# Side-chain substitutions in a nanobody against a Bdellovibrio KH domain-containing protein

The target is a KH domain-containing protein from Bdellovibrio.

Target sequence: MSTKFPVVIKRVLKADSDSLPTEPLTPVRDPQTQDLARKQILEIINFALKKLVSQPEKTEAEIQIGERTTLFVINTIQTDFGRILGSGGKTIGSLRTLVTAMAANQGIRAVVQIANEESYFLNKNHGK

Starting nanobody, numbered sequentially like the target: EVQLVESGGGLVQAGGSLRLSCVASGITLSEYGSAWYRQPPGNERDWVATIFYDDGFYADSVKGRFTVSRDNAKNTLYLQMNSLEPEDTATYYCWDYDNQIWGQGTLVTVSS

The predicted pose of the binder on its target:
């Protein structure tokens, strides 16, 4: 593709692992550790969003915590909805899949939503 | 074929209760999320409540009075509305995030 794999300086030191380059299997259970994980996921979401949209300064996600679900709400301008959604919803679907996986590793059930996404489809309700 | 159909609206006195239903046909309601919106006469459509999995999220104006729920076996989204106020008068619509479609709406009129 047009861009080489992003240069991640391999100076990020990891513990010597003989054959397992994996994360710890220890579940994250305490509330402060989960809050840190939520903020880290939020930063990843915001970084990705700002590479997708035409006006990064008007796009930002926020966190809402439900009883058992963490909701990441994307706030953006309506002219950027299509860029975040992607063709056939593929871009937002991929983002949702990635966020769900990252959150699950930390014991968090997460959902990603575009604020007012439904208004984008208001004039596209079929036929009625 | 593919549609969401709301029902349960009607005329009710202030302080009363109504339960709205939204039945999906031609699609399965997503476990991911579904929502209720309302459009007061002459106004824009406002968010009311969303259910993601089994967690409900509510607009401040309805918190404590309304409860959203879903019955996956019946492919139905519900909105239980208690302590209704005249300001709750609106056409209520259901929305499904995964299928990205709106229902047709059901009118709720709350009289003082």
């Amino acid at each position: 593709m047009s861009t080489k794999f992003p240069v991640v300086i391999k100076r990020v030191l990891k513990a010597d692992s003989d054959s397992l380059p994996t994360e710890p299997l220890t579940p994250v259970r305490d509330p402060q550790t989960q809050d840190l994980a939520r903020k880290q996921i939020l930063e990843i979401i915001n970084f990705a969003l700002k590479k997708l949209v035409s006006q990064p300064e008007k796009t930002e996600a926020e966190i809402q915590i439900g009883e058992r679900t963490t909701l990441f709400v994307i706030n953006t301008i309506q002219t950027d909805f299509g860029r975040i959604l992607g063709s056939g919803g593929k871009t937002i679907g991929s983002l949702r899949t990635l966020v769900t996986a990252m959150a699950a590793n930390q014991g968090i059930r997460a959902v990603v939503q575009i604020a007012n996404e439904e208004s984008y489809f208001l004039n596209k309700n079929h036929g009625k | 074929e593919v549609q969401l159909v709301e029902s349960g609206g009607g005329l009710v006195q202030a302080g009363g209760s109504l339960r709205l239903s939204c039945v999906a046909s031609g699609i399965t309601l997503s476990e991911y999320g579904s929502a209720w919106y309302r459009q007061p006469p002459g106004n824009e459509r406002d968010w009311v409540a969303t259910i993601f999995y089994d967690d409900g999220f509510y607009a401040d104006s309805v918190k404590g009075r309304f409860t959203v729920s879903r019955d996956n076996a019946k492919n139905t989204l519900y909105l239980q509305m208690n302590s209704l106020e005249p300001e709750d008068t609106a056409t209520y619509y259901c929305w499904d995030y995964d299928n990205q479609i709106w229902g047709q709406g059901t009118l709720v009129t709350v009289s003082s």

All structures and changes in binding described here come from computational assessment of predicted interfaces, and none has been measured.

## The CDR loops and the target's strands

Carrying F to W at position 57, in CDR2, the binder is predicted to bind better than the starting design. The starting design has no reliable placement on the target, whereas the variant settles with W57 against target G66. Glycine leaves the backbone exposed, and the broad indole ring plausibly covers this surface better than a phenyl ring. The variant becomes the baseline, the best design so far, on which the next step builds.

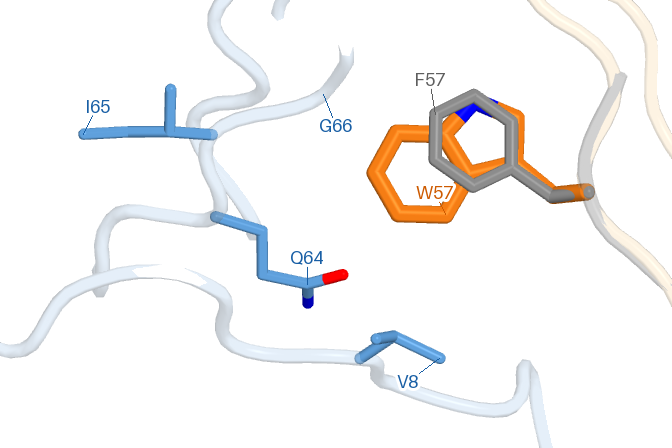
F to W at binder position 57 near target V8, Q64, I65 and G66, with the old side chain gray, the new one orange and target residues blue. Only one of the repeated predictions is pictured each time, with dashes for its possible hydrogen bonds; only those that persist from model to model count as bonds in the text.

The binder is next changed by Y to R at position 32, Y to W at position 53 and D to L at position 55, and predicted binding is greatly impaired. In the baseline, Y32 of CDR1 lies against target R96, Y53 rests on target R109 and V111, and D55 hydrogen-bonds to the target backbone at R68 and T69. The variant has no dependable pose. Leucine cannot accept those bonds, and R32 could repel target R96, but the effects cannot be separated.

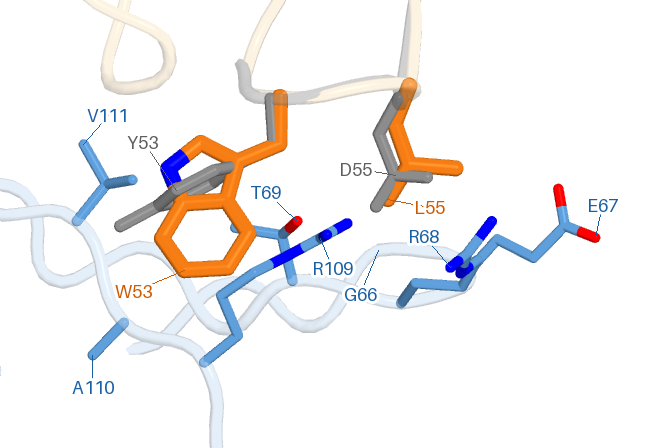
D to L at position 55 and Y to W at position 53, beside target G66 to T69 and R109 to V111.

Evaluated with G to Y at position 33, the binder is expected to bind far more weakly than the baseline. G33 of CDR1 makes no consistent contact with the target, so no existing interaction explains why the tyrosine variant cannot be placed. The ring may not fit among its present neighbours.

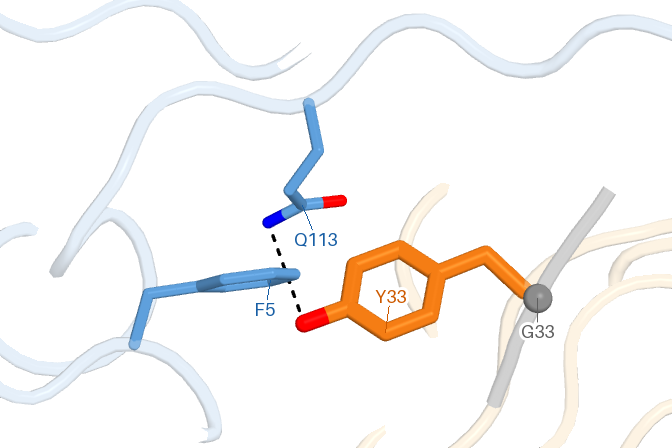
G to Y at position 33, with target F5 and Q113.

For D to E at position 54, D to P at position 55 and D to N at position 98, predicted binding moves sharply downward. Binder D54 forms salt bridges with target R68 and R109, while D98 of CDR3 only grazes target R96. Glutamate keeps the charge at 54 but extends it, and proline removes the carboxylate at 55 while constraining the backbone. Either could contribute to the model's failure to settle on a pose.

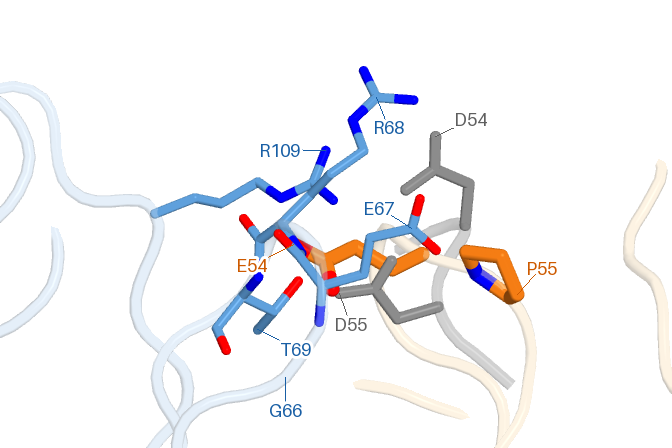
D to P at position 55 and D to E at position 54, with target G66 to T69 and R109.

With Y to L at position 32, D to P at position 55 and Y to N at position 97, the binder is severely impaired in predicted binding. The two tyrosines lie against target R96 and Q113, respectively. Both rings go along with the hydrogen bonds of the D55 side chain, and no reliable complex remains to show which loss matters most.

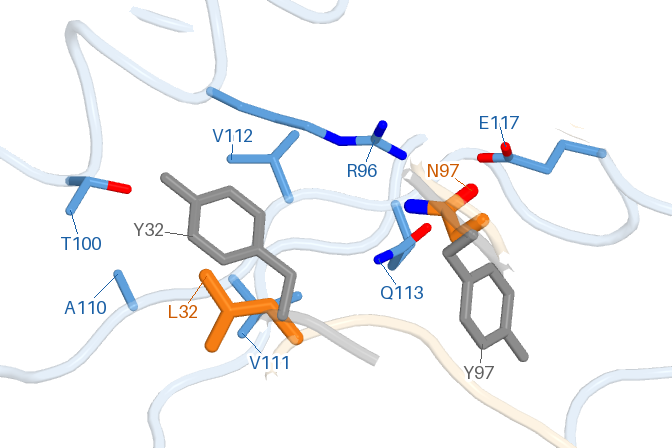
Y to L at position 32 and Y to N at position 97, with target R96, T100, A110 to Q113 and E117.

## CDR3 and the helix bearing F121

The binder is changed by W to K at position 95, and the model predicts impaired binding. W95 packs against target E118 and F121, which K95 scarcely reaches. The pose shifts, and binder W102 loses its hydrogen bond to the backbone of target E118. Although lysine might seem suited to the nearby glutamates, this patch appears to favor a broad aromatic surface. The baseline still carries only the substitution at 57.

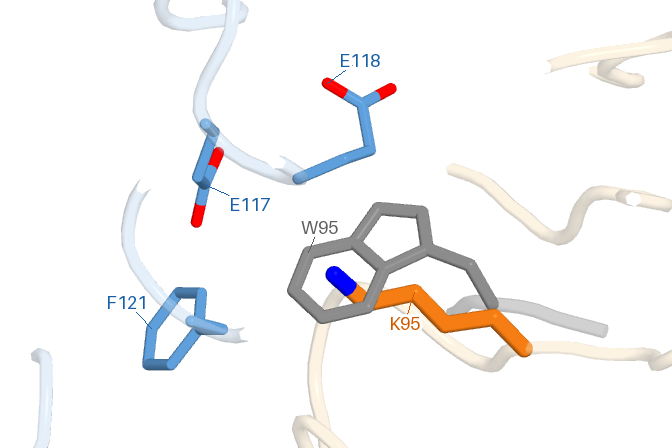
W to K at position 95, with target E117, E118 and F121.

## The surface around target V111 and Q113

Evaluated with Y to H at position 32, F to Y at position 52 and D to G at position 55, the binder has far weaker predicted binding than the baseline. F52 of CDR2 sits against target F5, L71, V111 and Q113, a largely nonpolar patch where an added hydroxyl may be hard to accommodate. The ring facing target R96 also shrinks, and position 55 loses its side chain. The variant finds no stable placement.

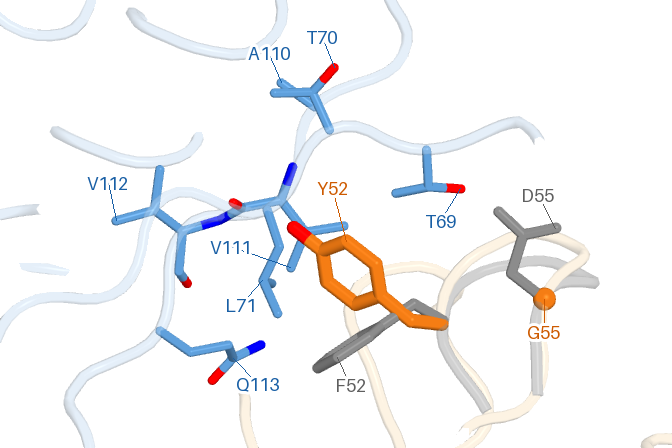
F to Y at position 52 and D to G at position 55, with target T69 to L71 and A110 to Q113.

For Y to M at position 32 and F to M at position 52, predicted binding moves strongly upward. M32 gives up packing on target R96 and only brushes T100, A110, V111 and Q113. M52 keeps target L71 and V111 but leaves F5 and Q113. Elsewhere, binder W57 gains packing on target Q64, and binder Y97 gains a backbone hydrogen bond to target R96. The flexible methionines may let the loops seat better, though neither can be credited alone. Both enter the baseline.

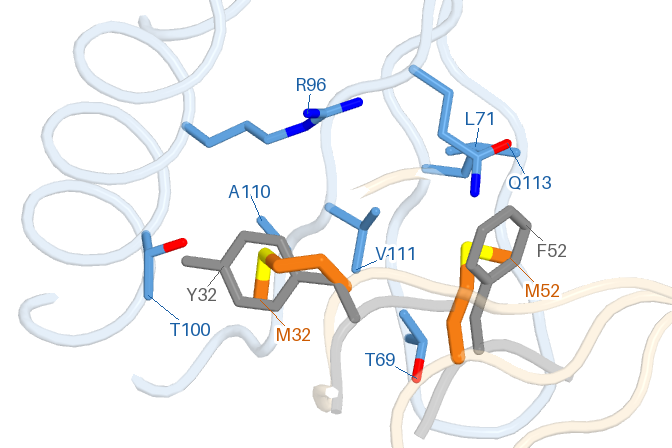
F to M at position 52 and Y to M at position 32, with target T69, L71, R96, T100, A110, V111 and Q113.

Carrying G to F at position 33, D to G at position 55 and Y to N at position 97, the binder is predicted to be much poorer than this baseline. D55 now forms salt bridges with target R68 and R109 as well as its hydrogen bonds, and glycine cannot supply that charge. The variant also adds bulk at 33 and removes the ring at 97, both beside target Q113, and it cannot be placed with confidence.

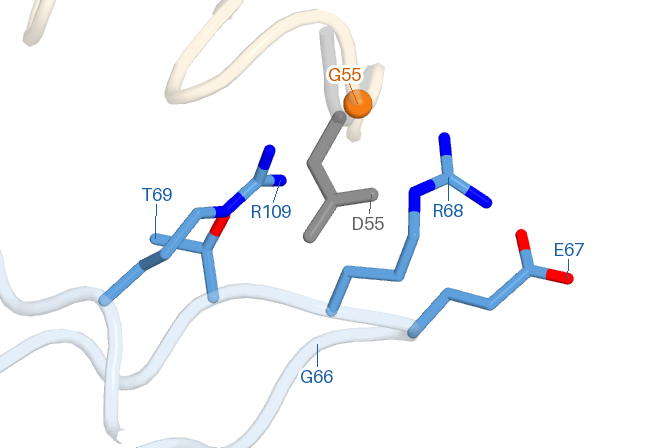
D to G at position 55, with target G66 to T69 and R109.

The binder is changed by D to E at position 54, D to S at position 55 and Y to F at position 97, with a large predicted loss of binding. Both aspartates pair with target R68 and R109, so lengthening one and neutralizing the other may disrupt that arrangement. F97 retains a ring like the one that lies on target Q113, but without a dependable pose its effect is unknown.

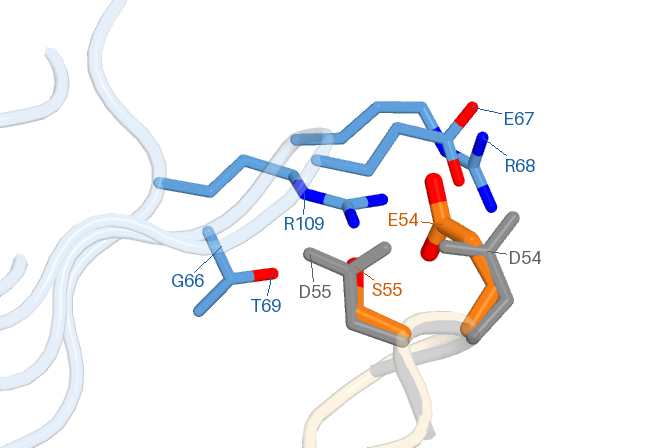
D to S at position 55 and D to E at position 54, with target G66 to T69 and R109.

Evaluated on the methionine-bearing baseline, G to Y at position 33 gives far weaker predicted binding. G33 here lightly touches target Q113, and the tyrosine variant again has no reliable pose. The two methionines are evidently not enough to accommodate the ring.

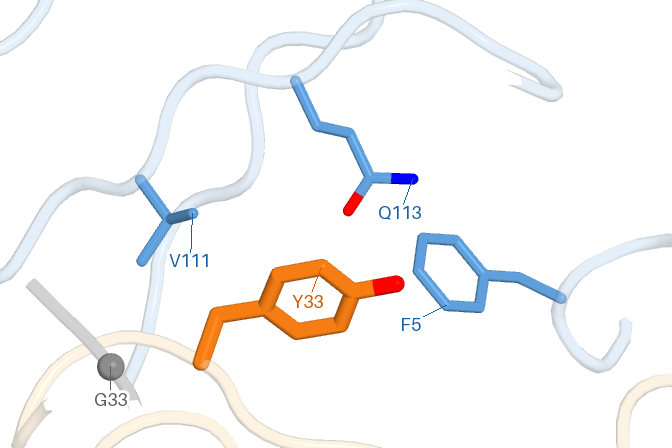
G to Y at position 33, with target F5, V111 and Q113.

For M to Y at position 32, G to Y at position 33 and Y to L at position 97, the predicted direction of binding is upward. Y32 packs on target R96 and V111 and hydrogen-bonds to the backbone of V112. Y33 covers target V111 and Q113, while L97 lies against target R96 and E117, giving up the Q113 packing and backbone hydrogen bond of Y97. Binder D55 gains a hydrogen bond to the backbone of target E67 but loses its salt bridge to R109, and binder W57 gains a hydrogen bond to target T69.

Both earlier variants with Y33 retained Y97, so the two rings may compete for the space at target Q113, which leucine vacates. This remains an inference, since position 32 changes too. All three substitutions are carried forward.

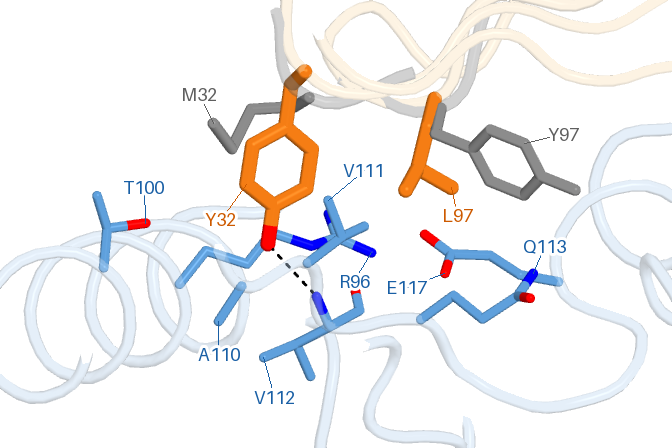
M to Y at position 32 and Y to L at position 97, with target R96, T100, A110 to Q113 and E117.

## CDR2 and the target segment from G66 to T69

Carrying D to L at position 55, the binder is greatly impaired in predicted binding relative to the new baseline. D55 hydrogen-bonds to the backbone of target E67, R68 and T69 and to the T69 side chain. Leucine is similar in size but nonpolar, and the variant has no settled pose. Because this step isolates position 55, it suggests that these polar contacts anchor the complex.

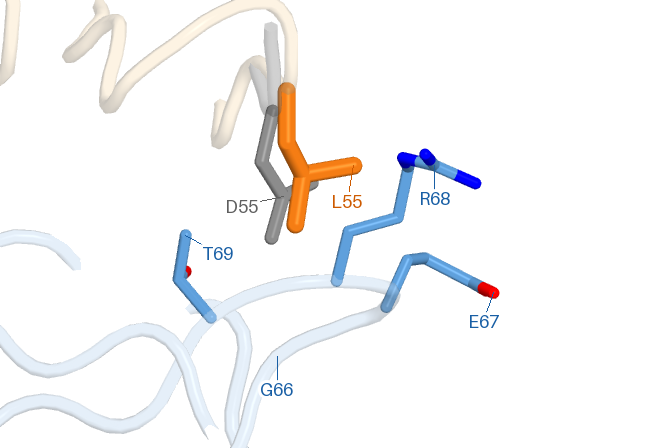
D to L at position 55, with target G66 to T69.

The binder is changed by M to F at position 52 and D to Y at position 55, and a steep fall in predicted binding follows. M52 packs on target L71 and V111, as phenylalanine did in an earlier baseline. Tyrosine at 55 replaces a compact carboxylate with a bulky neutral ring, making it the likelier reason that no reliable complex forms, although F52 may contribute.

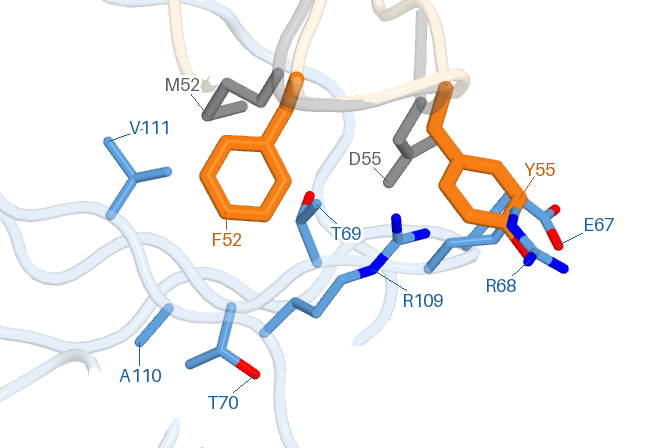
D to Y at position 55 and M to F at position 52, with target E67 to T70 and R109 to V111.

Evaluated with D to E at position 55, the binder is predicted to bind more strongly than the baseline. E55 keeps the hydrogen bonds to target E67, R68 and T69, adds packing on G66 and restores the salt bridge to R109. The extra methylene appears to let one carboxylate reach both the backbone and the arginine. Binder D54 loses its packing on target R68, and W57 its hydrogen bond to target T69, but the balance is favorable and E55 joins the baseline.

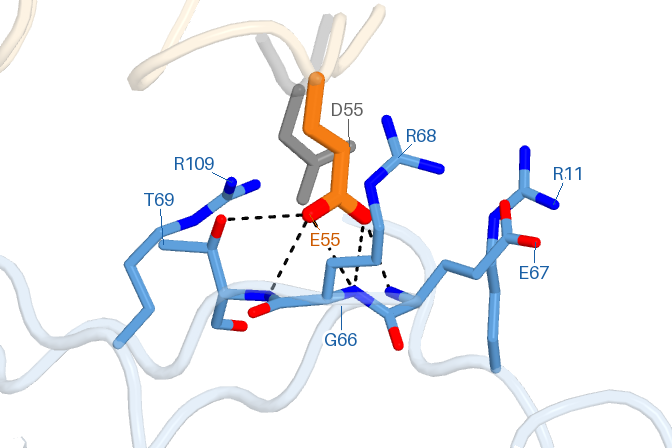
D to E at position 55, with target R11, G66 to T69 and R109.

For Y to K at position 32, Y to R at position 33 and E to M at position 55, predicted binding goes far downward. The substitutions remove both rings from target V111, introduce positive charge where Y32 meets target R96, and take away the carboxylate paired with target R109. Any of these could explain why the variant cannot be placed.

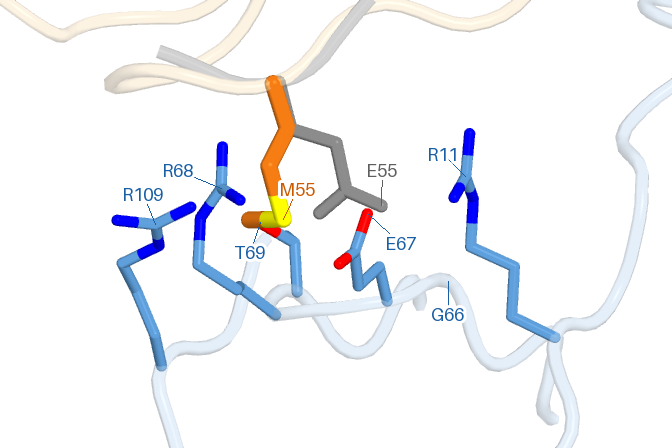
E to M at position 55, with target R11, G66 to T69 and R109.

With M to Y at position 52, E to D at position 55 and L to Y at position 97, the binder is much worse in predicted binding. The baseline has M52 against target T69, L71 and V111 and L97 against target R96 and E117, while the variant has no dependable pose. Aspartate at 55 supported a pose in the preceding baseline, so the tyrosines are probably involved. Y52 may crowd its patch, and Y97 may again compete with binder Y33.

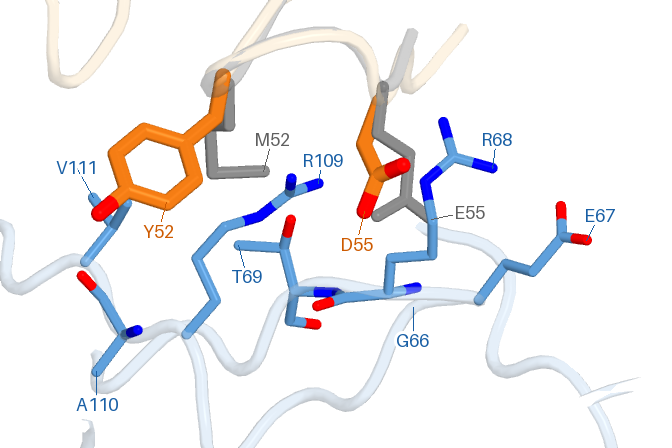
E to D at position 55 and M to Y at position 52, with target G66 to T69 and R109 to V111.

## The assembled interface

The best design overall is the baseline that acquired E55. It differs from the start by G to Y at position 33, F to M at position 52, D to E at position 55, F to W at position 57 and Y to L at position 97. Its interface is modelled with confidence, and its predicted binding is far better than that of the start.

Final sequence: EVQLVESGGGLVQAGGSLRLSCVASGITLSEYYSAWYRQPPGNERDWVATIMYDEGWYADSVKGRFTVSRDNAKNTLYLQMNSLEPEDTATYYCWDLDNQIWGQGTLVTVSS

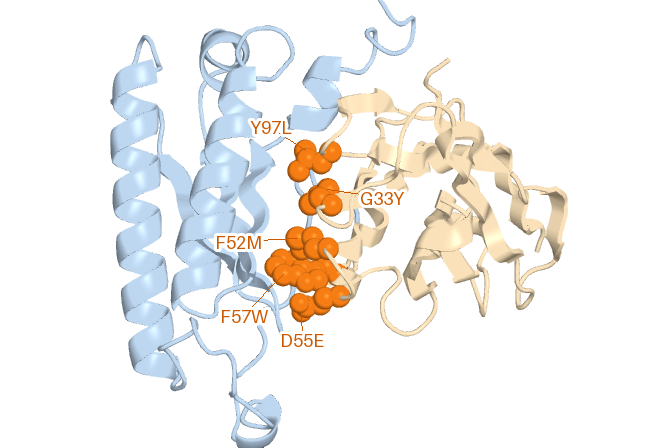
The whole final complex, with the target pale blue, the binder pale orange and side chains that differ from the start as orange spheres.

The predictions favor an acidic residue at binder position 55, preferably glutamate in this setting, to engage the backbone of target E67 to T69 and the charge of R109. Binder D54 supports it by pairing with target R68 and R109. Tryptophan is favored at 57, over target V8, Q64 to G66 and L71. Target V111 is covered by binder Y32, Y33, M52 and Y53, with the ring at 33 favored only in the company of Y32, M52 and L97.

On the helical face, the predictions favor tryptophan at binder position 95, against target E117, E118 and F121. Binder Y37, R45, Q100 and W102 also contact this region, and W47 rests on target P6 and V7, but these positions are untested.

The clearest things to avoid are a neutral residue at 55, present only in variants with much weaker predicted binding, and lysine at 95. A ring at 33 alongside tyrosine at 97 is also disfavored. Tyrosine at 52, glutamate at 54 and basic residues at 32 or 33 warrant caution, although each appears only together with other substitutions.